Researcher: The target is the flagellar protein FliJ from Treponema.

Target sequence: MAKKFSFELQDVLDFRNFEKEQAEAELAKALAVETEIQDKLNNIAGQFIALKKTADTLTDFEDIAAANKHKIFLEYQKEELLKELAQAQLVTAQKREVLAEVMKKTTALEKLKEKQQAAYNEKLNKEENDFIDDLANARASNGMHFHQ

Starting minibinder sequence: SDDARKARELARQIRAKLERVRAIVEYLEEIADSDDPADREEVRLLKARARRILDEIAELFKELMGYGGPDQAEVDAMLDSSDEFDQRVEAV

Modelled complex:
């Protein structure tokens, strides 16, 4: 009866895979924050476009002044959102680095497991061939016949 | 002969355990330079695991030597591997 391959460090690999899943979740949360801020910046851009179209048709001084004040406020909001985006991008970079470190460890363990699986398979094939050779030698000596 | 079959089975068990130690040693050497306290604790635990397996291998060698006529070259190669791994575990 052939033994199944067992990786000695499977418990360590499982733990590192759990850590990788947690790091991936943290990165996804950081990217979602960036997306939220980018969506707000896209909204501000849309407001600039709408304001420009309305302002181009204005002739009254008070209406032009109000439009200009609105533009200044939108510029302020845009600048604050750009600062928030820069900070969120720093968090994303941190989470990417954490994930990269965990992935180095899981990749090392996975490669070691693959190497040992290949060695196990080669050893299993050699044992099968040796058994067949032993069976043939025993058959030649005793005249017995065996089924695989 | 019956002794030859038992010796081959013990040698197979020893080789399987040596491969388990090899995996531990190679991983230990991959993380040996880390200053992370969690990695340092993992190194300590895995060194203990490797030592326990090496002790099991030593017991299997004692049993193997009780059977006359094992392939001495193979036995010597396995002993050399066990000594090498013991030195590598200690060095980490």
């Amino acid at each position: 009866m052939a033994k199944k391959f067992s990786f000695e460090l499977q418990d360590v690999l499982d733990f590192r895979n759990f850590e990788k899943e947690q790091a991936e979740a943290e990165l996804a949360k950081a990217l979602a924050v960036e997306t939220e801020i980018q969506d707000k910046l896209n909204n501000i851009a849309g407001q600039f476009i709408a304001l420009k179209k309305t302002a181009d048709t204005l002739t009254d001084f008070e209406d032009i002044a109000a439009a200009n004040k609105h533009k200044i406020f939108l510029e302020y909001q845009k600048e604050e959102l750009l600062k928030e985006l820069a900070q969120a991008q720093l968090v994303t970079a941190q989470k990417r680095e954490v994930l990269a470190e965990v992935m180095k460890k899981t990749t090392a363990l996975e490669k070691l497991k693959e190497k040992q699986q290949a060695a196990y398979n080669e050893k299993l094939n050699k044992e099968e061939n040796d058994f067949i050779d032993d069976l043939a030698n025993a058959r030649a000596s005793n005249g017995m016949h065996f089924h695989q | 002969s019956d002794d030859a079959r038992k010796a081959r089975e013990l040698a197979r068990q020893i080789r399987a355990k040596l491969e388990r130690v090899r995996a531990i040693v190679e991983y230990l050497e991959e993380i040996a330079d880390s200053d992370d306290p969690a990695d340092r604790e993992e190194v300590r635990l895995l060194k203990a695991r490797a030592r326990r397996i090496l002790d099991e291998i030593a017991e299997l060698f004692k049993e193997l030597m009780g059977y006359g006529g094992p392939d001495q070259a193979e036995v010597d190669a396995m002993l050399d591997s066990s000594d090498e791994f013991d030195q590598r575990v200690e060095a980490v």

Modeller: All the structures and binding outcomes here are computed estimates, and none has been measured.

Researcher: What happens with Glu42→Asp and Arg49→Gln, in the binder's second helix?

Modeller: The mutant is predicted to bind far more weakly than the start, which remains the baseline. Glu42 forms a salt bridge with target Arg16, while Arg49 pairs with target Glu8 and Asp11 and hydrogen-bonds to the Glu8 backbone. The mutant has no reliable placement, perhaps because aspartate reaches less far and glutamine lacks the charge.

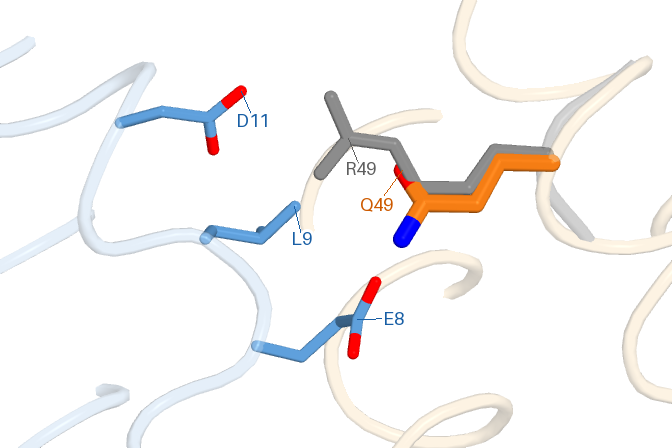
Arg49→Gln beside target Glu8, Leu9 and Asp11, with the old side chain gray, the new one orange and target residues blue. Each close-up shows one of several predicted models, with close polar atoms joined by dashes; the discussion ignores those that don't recur across predictions.

Researcher: And Glu19→Ser in the first helix, with Ala77→Arg in the third?

Modeller: It ranks lower. The backbone of binder Glu19 hydrogen-bonds to target Gln116, which the serine only grazes. Binder position 77 makes no lasting contact before or after.

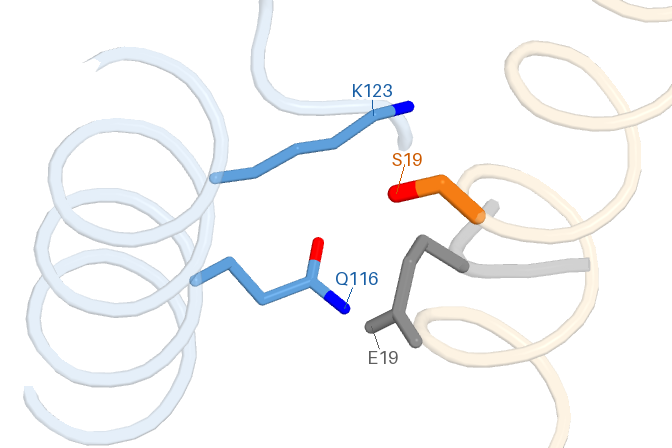
Glu19→Ser with target Gln116 and Lys123.

Researcher: What about Arg20→His in the first helix, together with Arg49→Tyr?

Modeller: The modelled interface deteriorates sharply. Binder Arg20 lies against target Glu8 and, like Arg49, pairs with its charge. Both replacements are largely neutral, which may be why no convincing bound arrangement emerges.

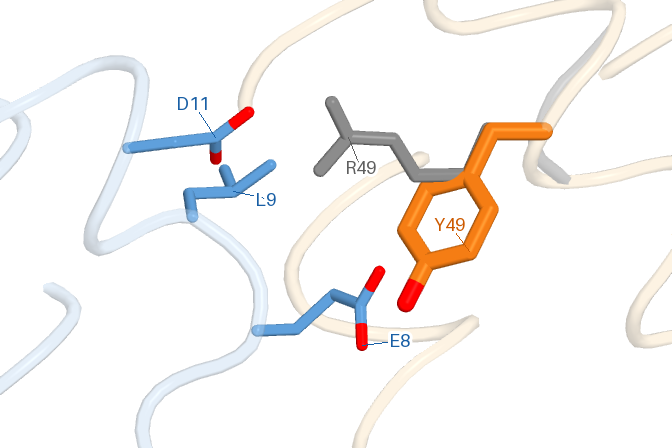
Arg49→Tyr near target Glu8, Leu9 and Asp11.

Researcher: Suppose the second helix takes Leu46→Gly and Arg49→Lys.

Modeller: Predicted binding is much worse. Leu46 lightly touches target Leu9 and Val12, and the mutant's contacts are uncertain. Glycine removes that side chain and may loosen the helix, while lysine keeps the charge but lacks arginine's broad hydrogen-bonding head. Either could be responsible.

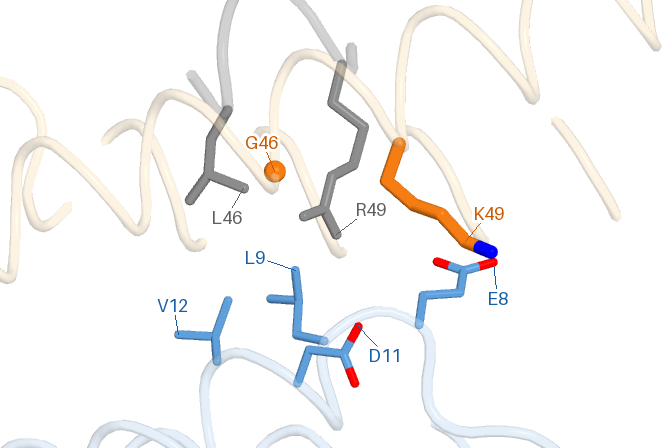
Arg49→Lys and Leu46→Gly with target Glu8, Leu9, Asp11 and Val12.

Researcher: How do Ala23→Lys and Glu26→Tyr fare in the first helix?

Modeller: They are computed to be strongly unfavorable. Ala23 brushes target Phe7, Glu8, Leu9, Leu112 and Gln116, so lysine may be crowded there. Glu26 rests on target Leu112 and forms a salt bridge with target Lys115, which tyrosine cannot replace. The mutant finds no clear position.

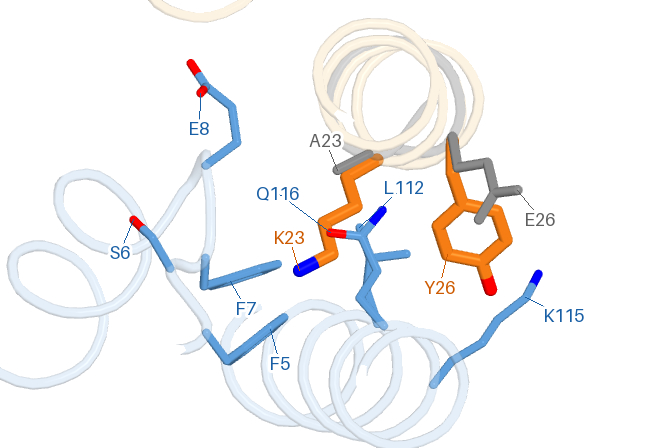
Ala23→Lys and Glu26→Tyr among target Phe7, Glu8, Leu112, Lys115 and Gln116.

Researcher: What does Glu19→Ser do alone?

Modeller: It is predicted to bind more weakly, and its placement becomes doubtful. The old bond to target Gln116 uses the binder's backbone, which serine also has, so the contacts don't readily explain this.

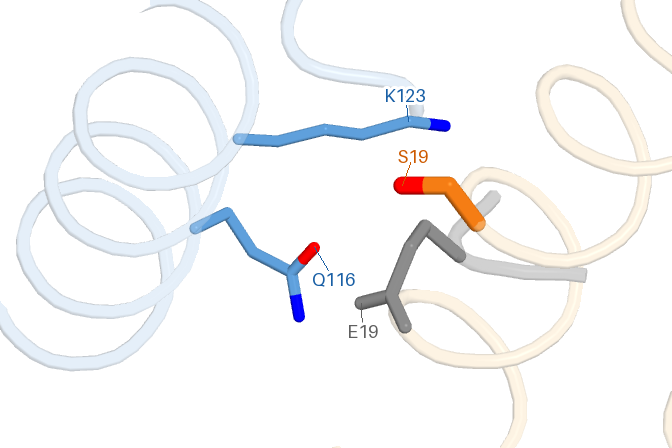
Glu19→Ser near target Gln116 and Lys123.

Researcher: And Arg12→Val with Arg15→Lys, earlier in that helix?

Modeller: This mutant ranks far lower, with no dependable complex. Binder Arg12 has no consistent partner, and Arg15 merely sits near the like charge of target Lys123. Those contacts leave the loss unexplained.

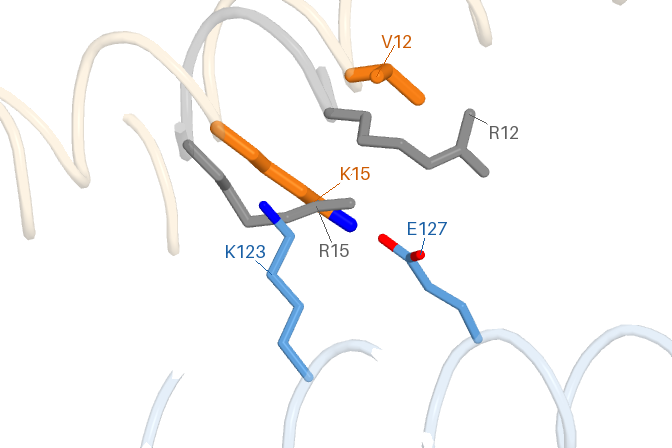
Arg12→Val and Arg15→Lys with target Lys123 and Glu127.

Researcher: What about Ala23→Asp and Tyr27→Arg, also in the first helix?

Modeller: The pair is predicted to bind much worse. Tyr27 nestles against target Leu9, Val12 and Leu109, and Ala23 borders the same nonpolar surface. The new contacts can't be established, but burying charges there is probably costly.

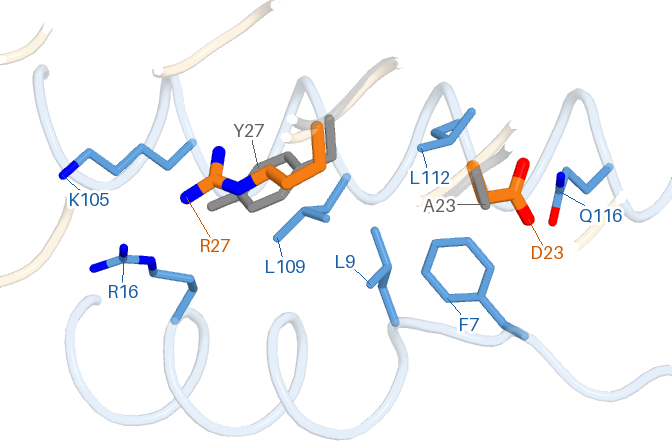
Tyr27→Arg and Ala23→Asp near target Phe7, Leu9, Arg16, Leu109 and Leu112.

Researcher: How does Phe85→Tyr do, in the third helix?

Modeller: The modelled interface deteriorates, leaving the binder's position unsure. Phe85 has no regular contact with the target, so any effect of the added hydroxyl is presumably indirect.

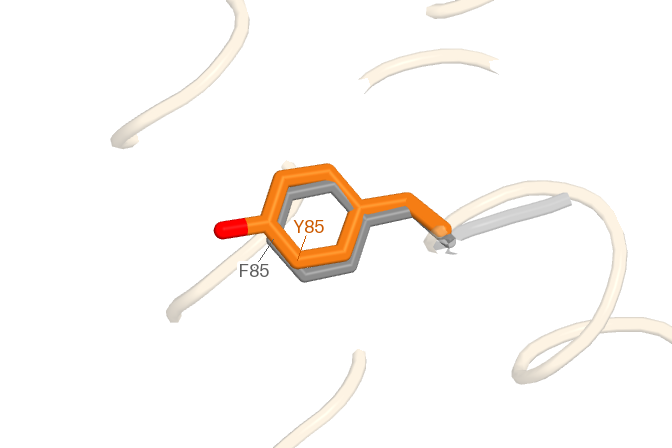
Phe85→Tyr, with no target residue close enough to draw.

Researcher: And Arg20→Lys with Ile24→Glu, a helical turn apart?

Modeller: That ranks far below the baseline. Both original side chains lie against target Glu8. No trustworthy arrangement results, but a glutamate at binder position 24 could repel Glu8, and lysine may pair with it less well than arginine.

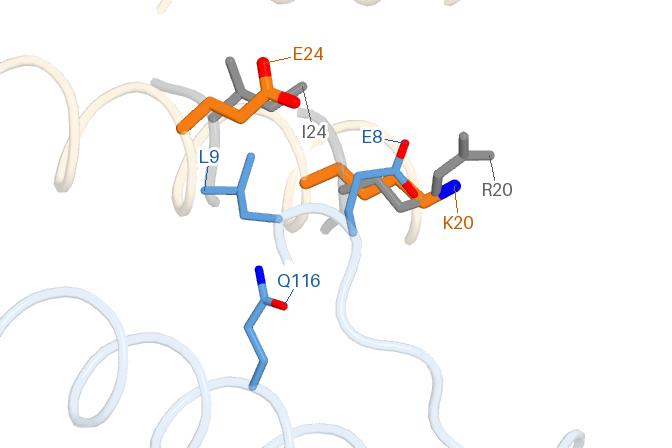
Ile24→Glu and Arg20→Lys beside target Glu8, Leu9 and Gln116.

Researcher: What comes of Glu26→Asp alone?

Modeller: It is predicted to bind far more weakly, with no settled placement. The charge is unchanged, which suggests that glutamate's extra length matters for lying along target Leu112 and reaching target Lys115. Aspartate also suits helices less well.

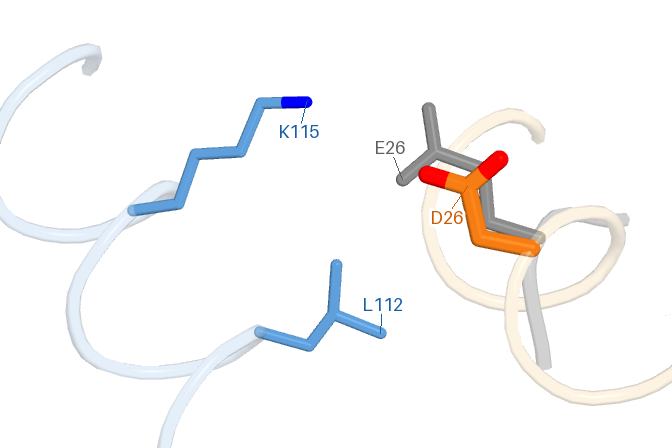
Glu26→Asp with target Leu112 and Lys115.

Researcher: How about Glu19→Ala with Arg49→Glu?

Modeller: It ranks lower, and its contacts are unresolved. Alanine could keep the backbone bond to target Gln116, but the other swap brings an acid toward target Glu8 and Asp11. Repulsion is plausible, though it doesn't explain why the drop is smaller than for the earlier Arg49 mutants.

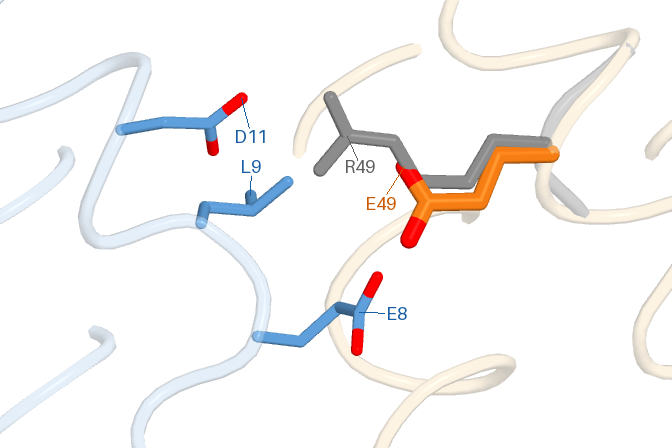
Arg49→Glu near target Glu8, Leu9 and Asp11.

Researcher: And Ala23→Pro with Arg49→Lys?

Modeller: The combination is computed to be very unfavorable, yielding no credible complex. Proline may distort the first helix where it passes target Leu9 and Leu112, and lysine may not reproduce arginine's bonds around target Glu8. Their effects can't be separated.

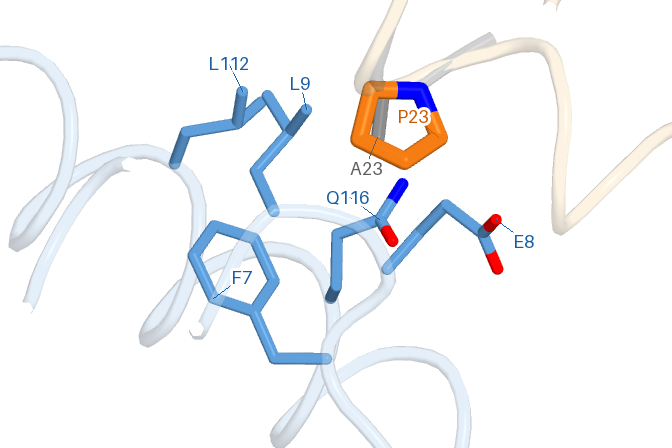
Ala23→Pro among target Phe7, Glu8, Leu9, Leu112 and Gln116.

Researcher: What does Tyr27→Leu do?

Modeller: Predicted binding is far weaker, so the start is still the baseline. The mutant can't be placed reliably. Leucine is nonpolar but smaller, and probably cannot span target Leu9, Val12 and Leu109 as the ring does.

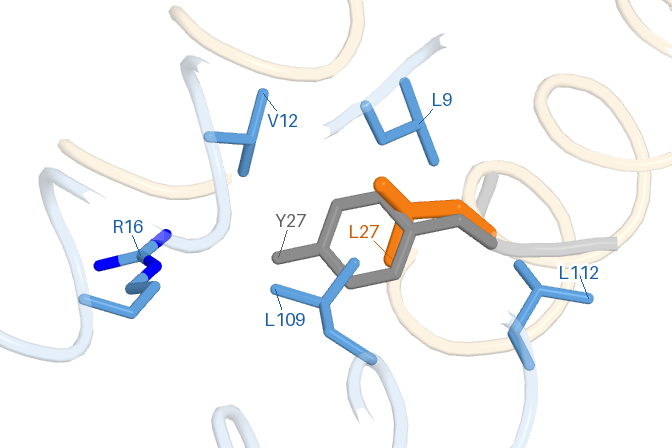
Tyr27→Leu with target Leu9, Val12, Arg16, Leu109 and Leu112.

Researcher: What about Arg22→Gln, in the first helix?

Modeller: It is predicted to bind more tightly and becomes the baseline. Arg22 only skims target Gln116, while glutamine lightly meets both that residue and target Lys115. Binder Arg15 also no longer sits close to target Lys123. Less repulsion along this positively charged stretch is a plausible reason.

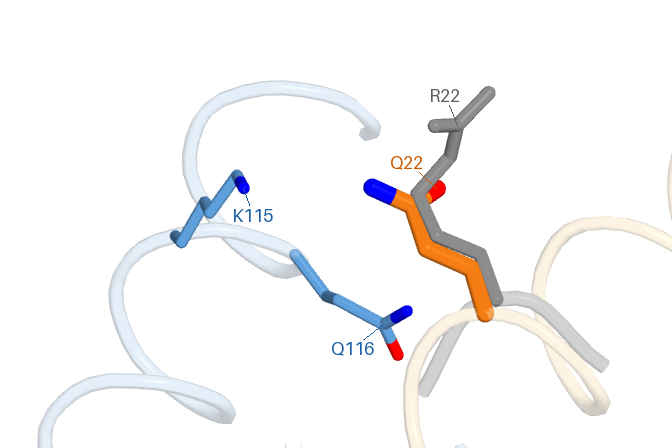
Arg22→Gln beside target Lys115 and Gln116.

Researcher: And Glu42→Ile with Val43→Ile, in the second helix?

Modeller: The modelled interface improves, and both swaps join Gln22 in the baseline. Position 42 trades its salt bridge with target Arg16 for nonpolar contact with target Val12 and Phe15. Binder Tyr27 now hydrogen-bonds to that arginine, and Asp36, in a binder loop, pairs with target Lys105 while nearing the like charge of target Glu19. Position 43 has no persistent contact either way, so the new packing may be the cause, but neither swap is tested alone.

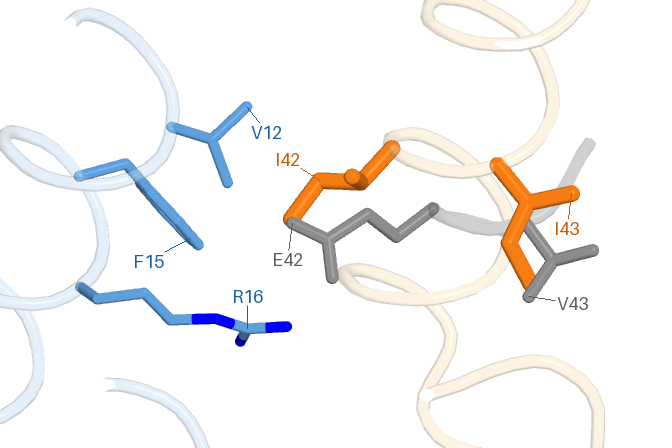
Glu42→Ile and Val43→Ile with target Val12, Phe15 and Arg16.

Researcher: How do Glu30→Phe in the first helix and Ile53→Arg in the second fare?

Modeller: The mutant ranks higher, and both are carried forward. Glu30 rests on target Ala108, whereas the ring also covers target Lys104 and Lys105, whose long carbon chains can offer nonpolar surface. Arg53 turns a glancing contact with target Glu8 into a salt bridge, and binder Arg20 gains a hydrogen bond to the backbone of target Ser6. Binder Arg49 loses its salt bridge to Glu8, as does Asp36 to Lys105. Both swaps may contribute to the net gain.

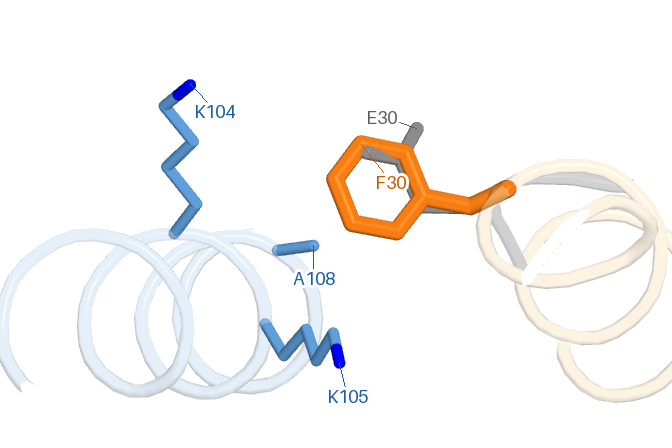
Glu30→Phe near target Lys104, Lys105 and Ala108.

Researcher: What happens with Arg20→Asp and Arg49→Phe?

Modeller: They are predicted to bind far worse and are not kept. Both new side chains still lie against target Glu8, but Asp20 faces it with a like charge and loses the bond to target Ser6. Phe49 gives up the bond to the Glu8 backbone and the salt bridge to target Asp11. Contact alone apparently cannot replace those polar interactions.

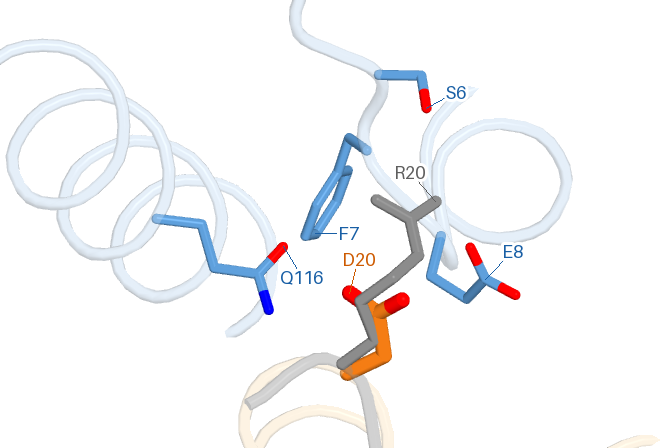
Arg20→Asp with target Ser6, Phe7, Glu8 and Gln116.

Researcher: And Glu19→Ser with Val25→Ala, both in the first helix?

Modeller: The ranking is about unchanged, so the baseline stays. Binder Glu19 by now only grazes target Gln116, and serine hydrogen-bonds to it, while position 25 has no steady partner. Binder Ala23 settles against Gln116, Arg49 against target Glu8, and Asp36 pairs again with target Lys105, but Arg20 loses its bond to target Ser6. These shifts may cancel, and serine's earlier penalty seems to depend on the surrounding sequence.

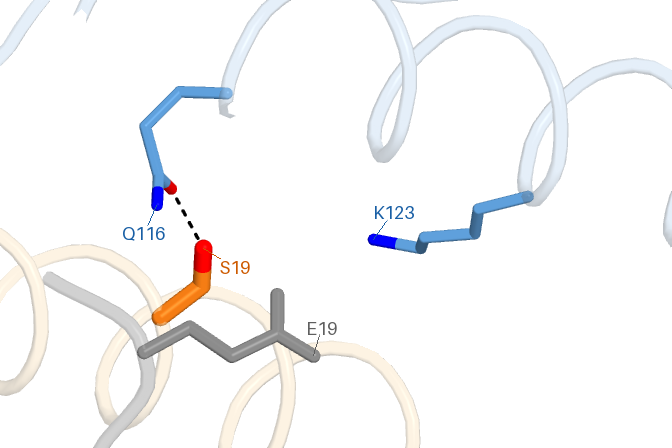
Glu19→Ser beside target Gln116 and Lys123.

Researcher: Which design ranks highest overall?

Modeller: The one carrying Arg22→Gln, Glu30→Phe, Glu42→Ile, Val43→Ile and Ile53→Arg. It is predicted to bind far better than the start, with a confidently modelled interface.

Final sequence: SDDARKARELARQIRAKLERVQAIVEYLEFIADSDDPADREIIRLLKARARRRLDEIAELFKELMGYGGPDQAEVDAMLDSSDEFDQRVEAV

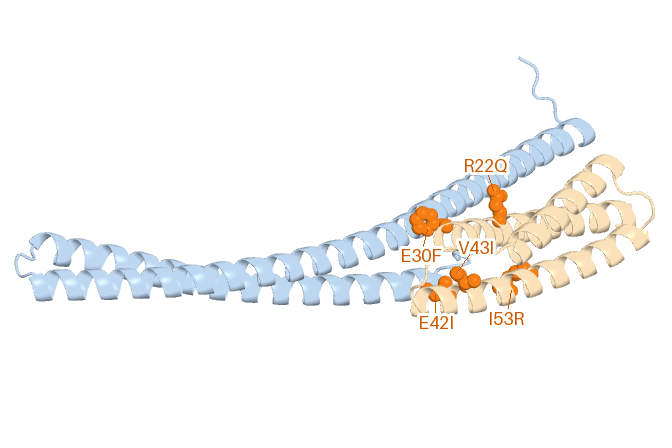
The whole final complex, with the target pale blue, the binder pale orange and side chains that differ from the start as orange spheres.

Researcher: So what does this target want from a binder?

Modeller: Around the target's Ser6, Glu8 and Asp11, the predictions favor arginines at binder positions 20, 49 and 53, supplying charge and hydrogen bonds, with nonpolar Ile24 alongside. That evidence comes from paired swaps.

They also favor broad nonpolar coverage. Binder Tyr27 lies on target Leu9, Ala108, Leu109 and Leu112, and hydrogen-bonds to target Arg16 and the Lys105 backbone. Binder Phe30 covers target Lys104, Lys105 and Ala108, while binder Ala38, Ile42 and Leu46 share the patch formed by target Leu9, Val12 and Phe15.

Near the target's positive charges, the favored design has a full-length glutamate at 26 for Lys115, an aspartate at 39 for Arg16 and Lys105, and a neutral glutamine at 22.

The predictions argue against shortening binder Glu26 or reducing Tyr27 to leucine. Less directly, they disfavor acids facing target Glu8, glycine or proline in the contacting helices, and bulk or charge at binder Ala23. Even binder positions without steady target contact, such as Phe85, are not necessarily free to change.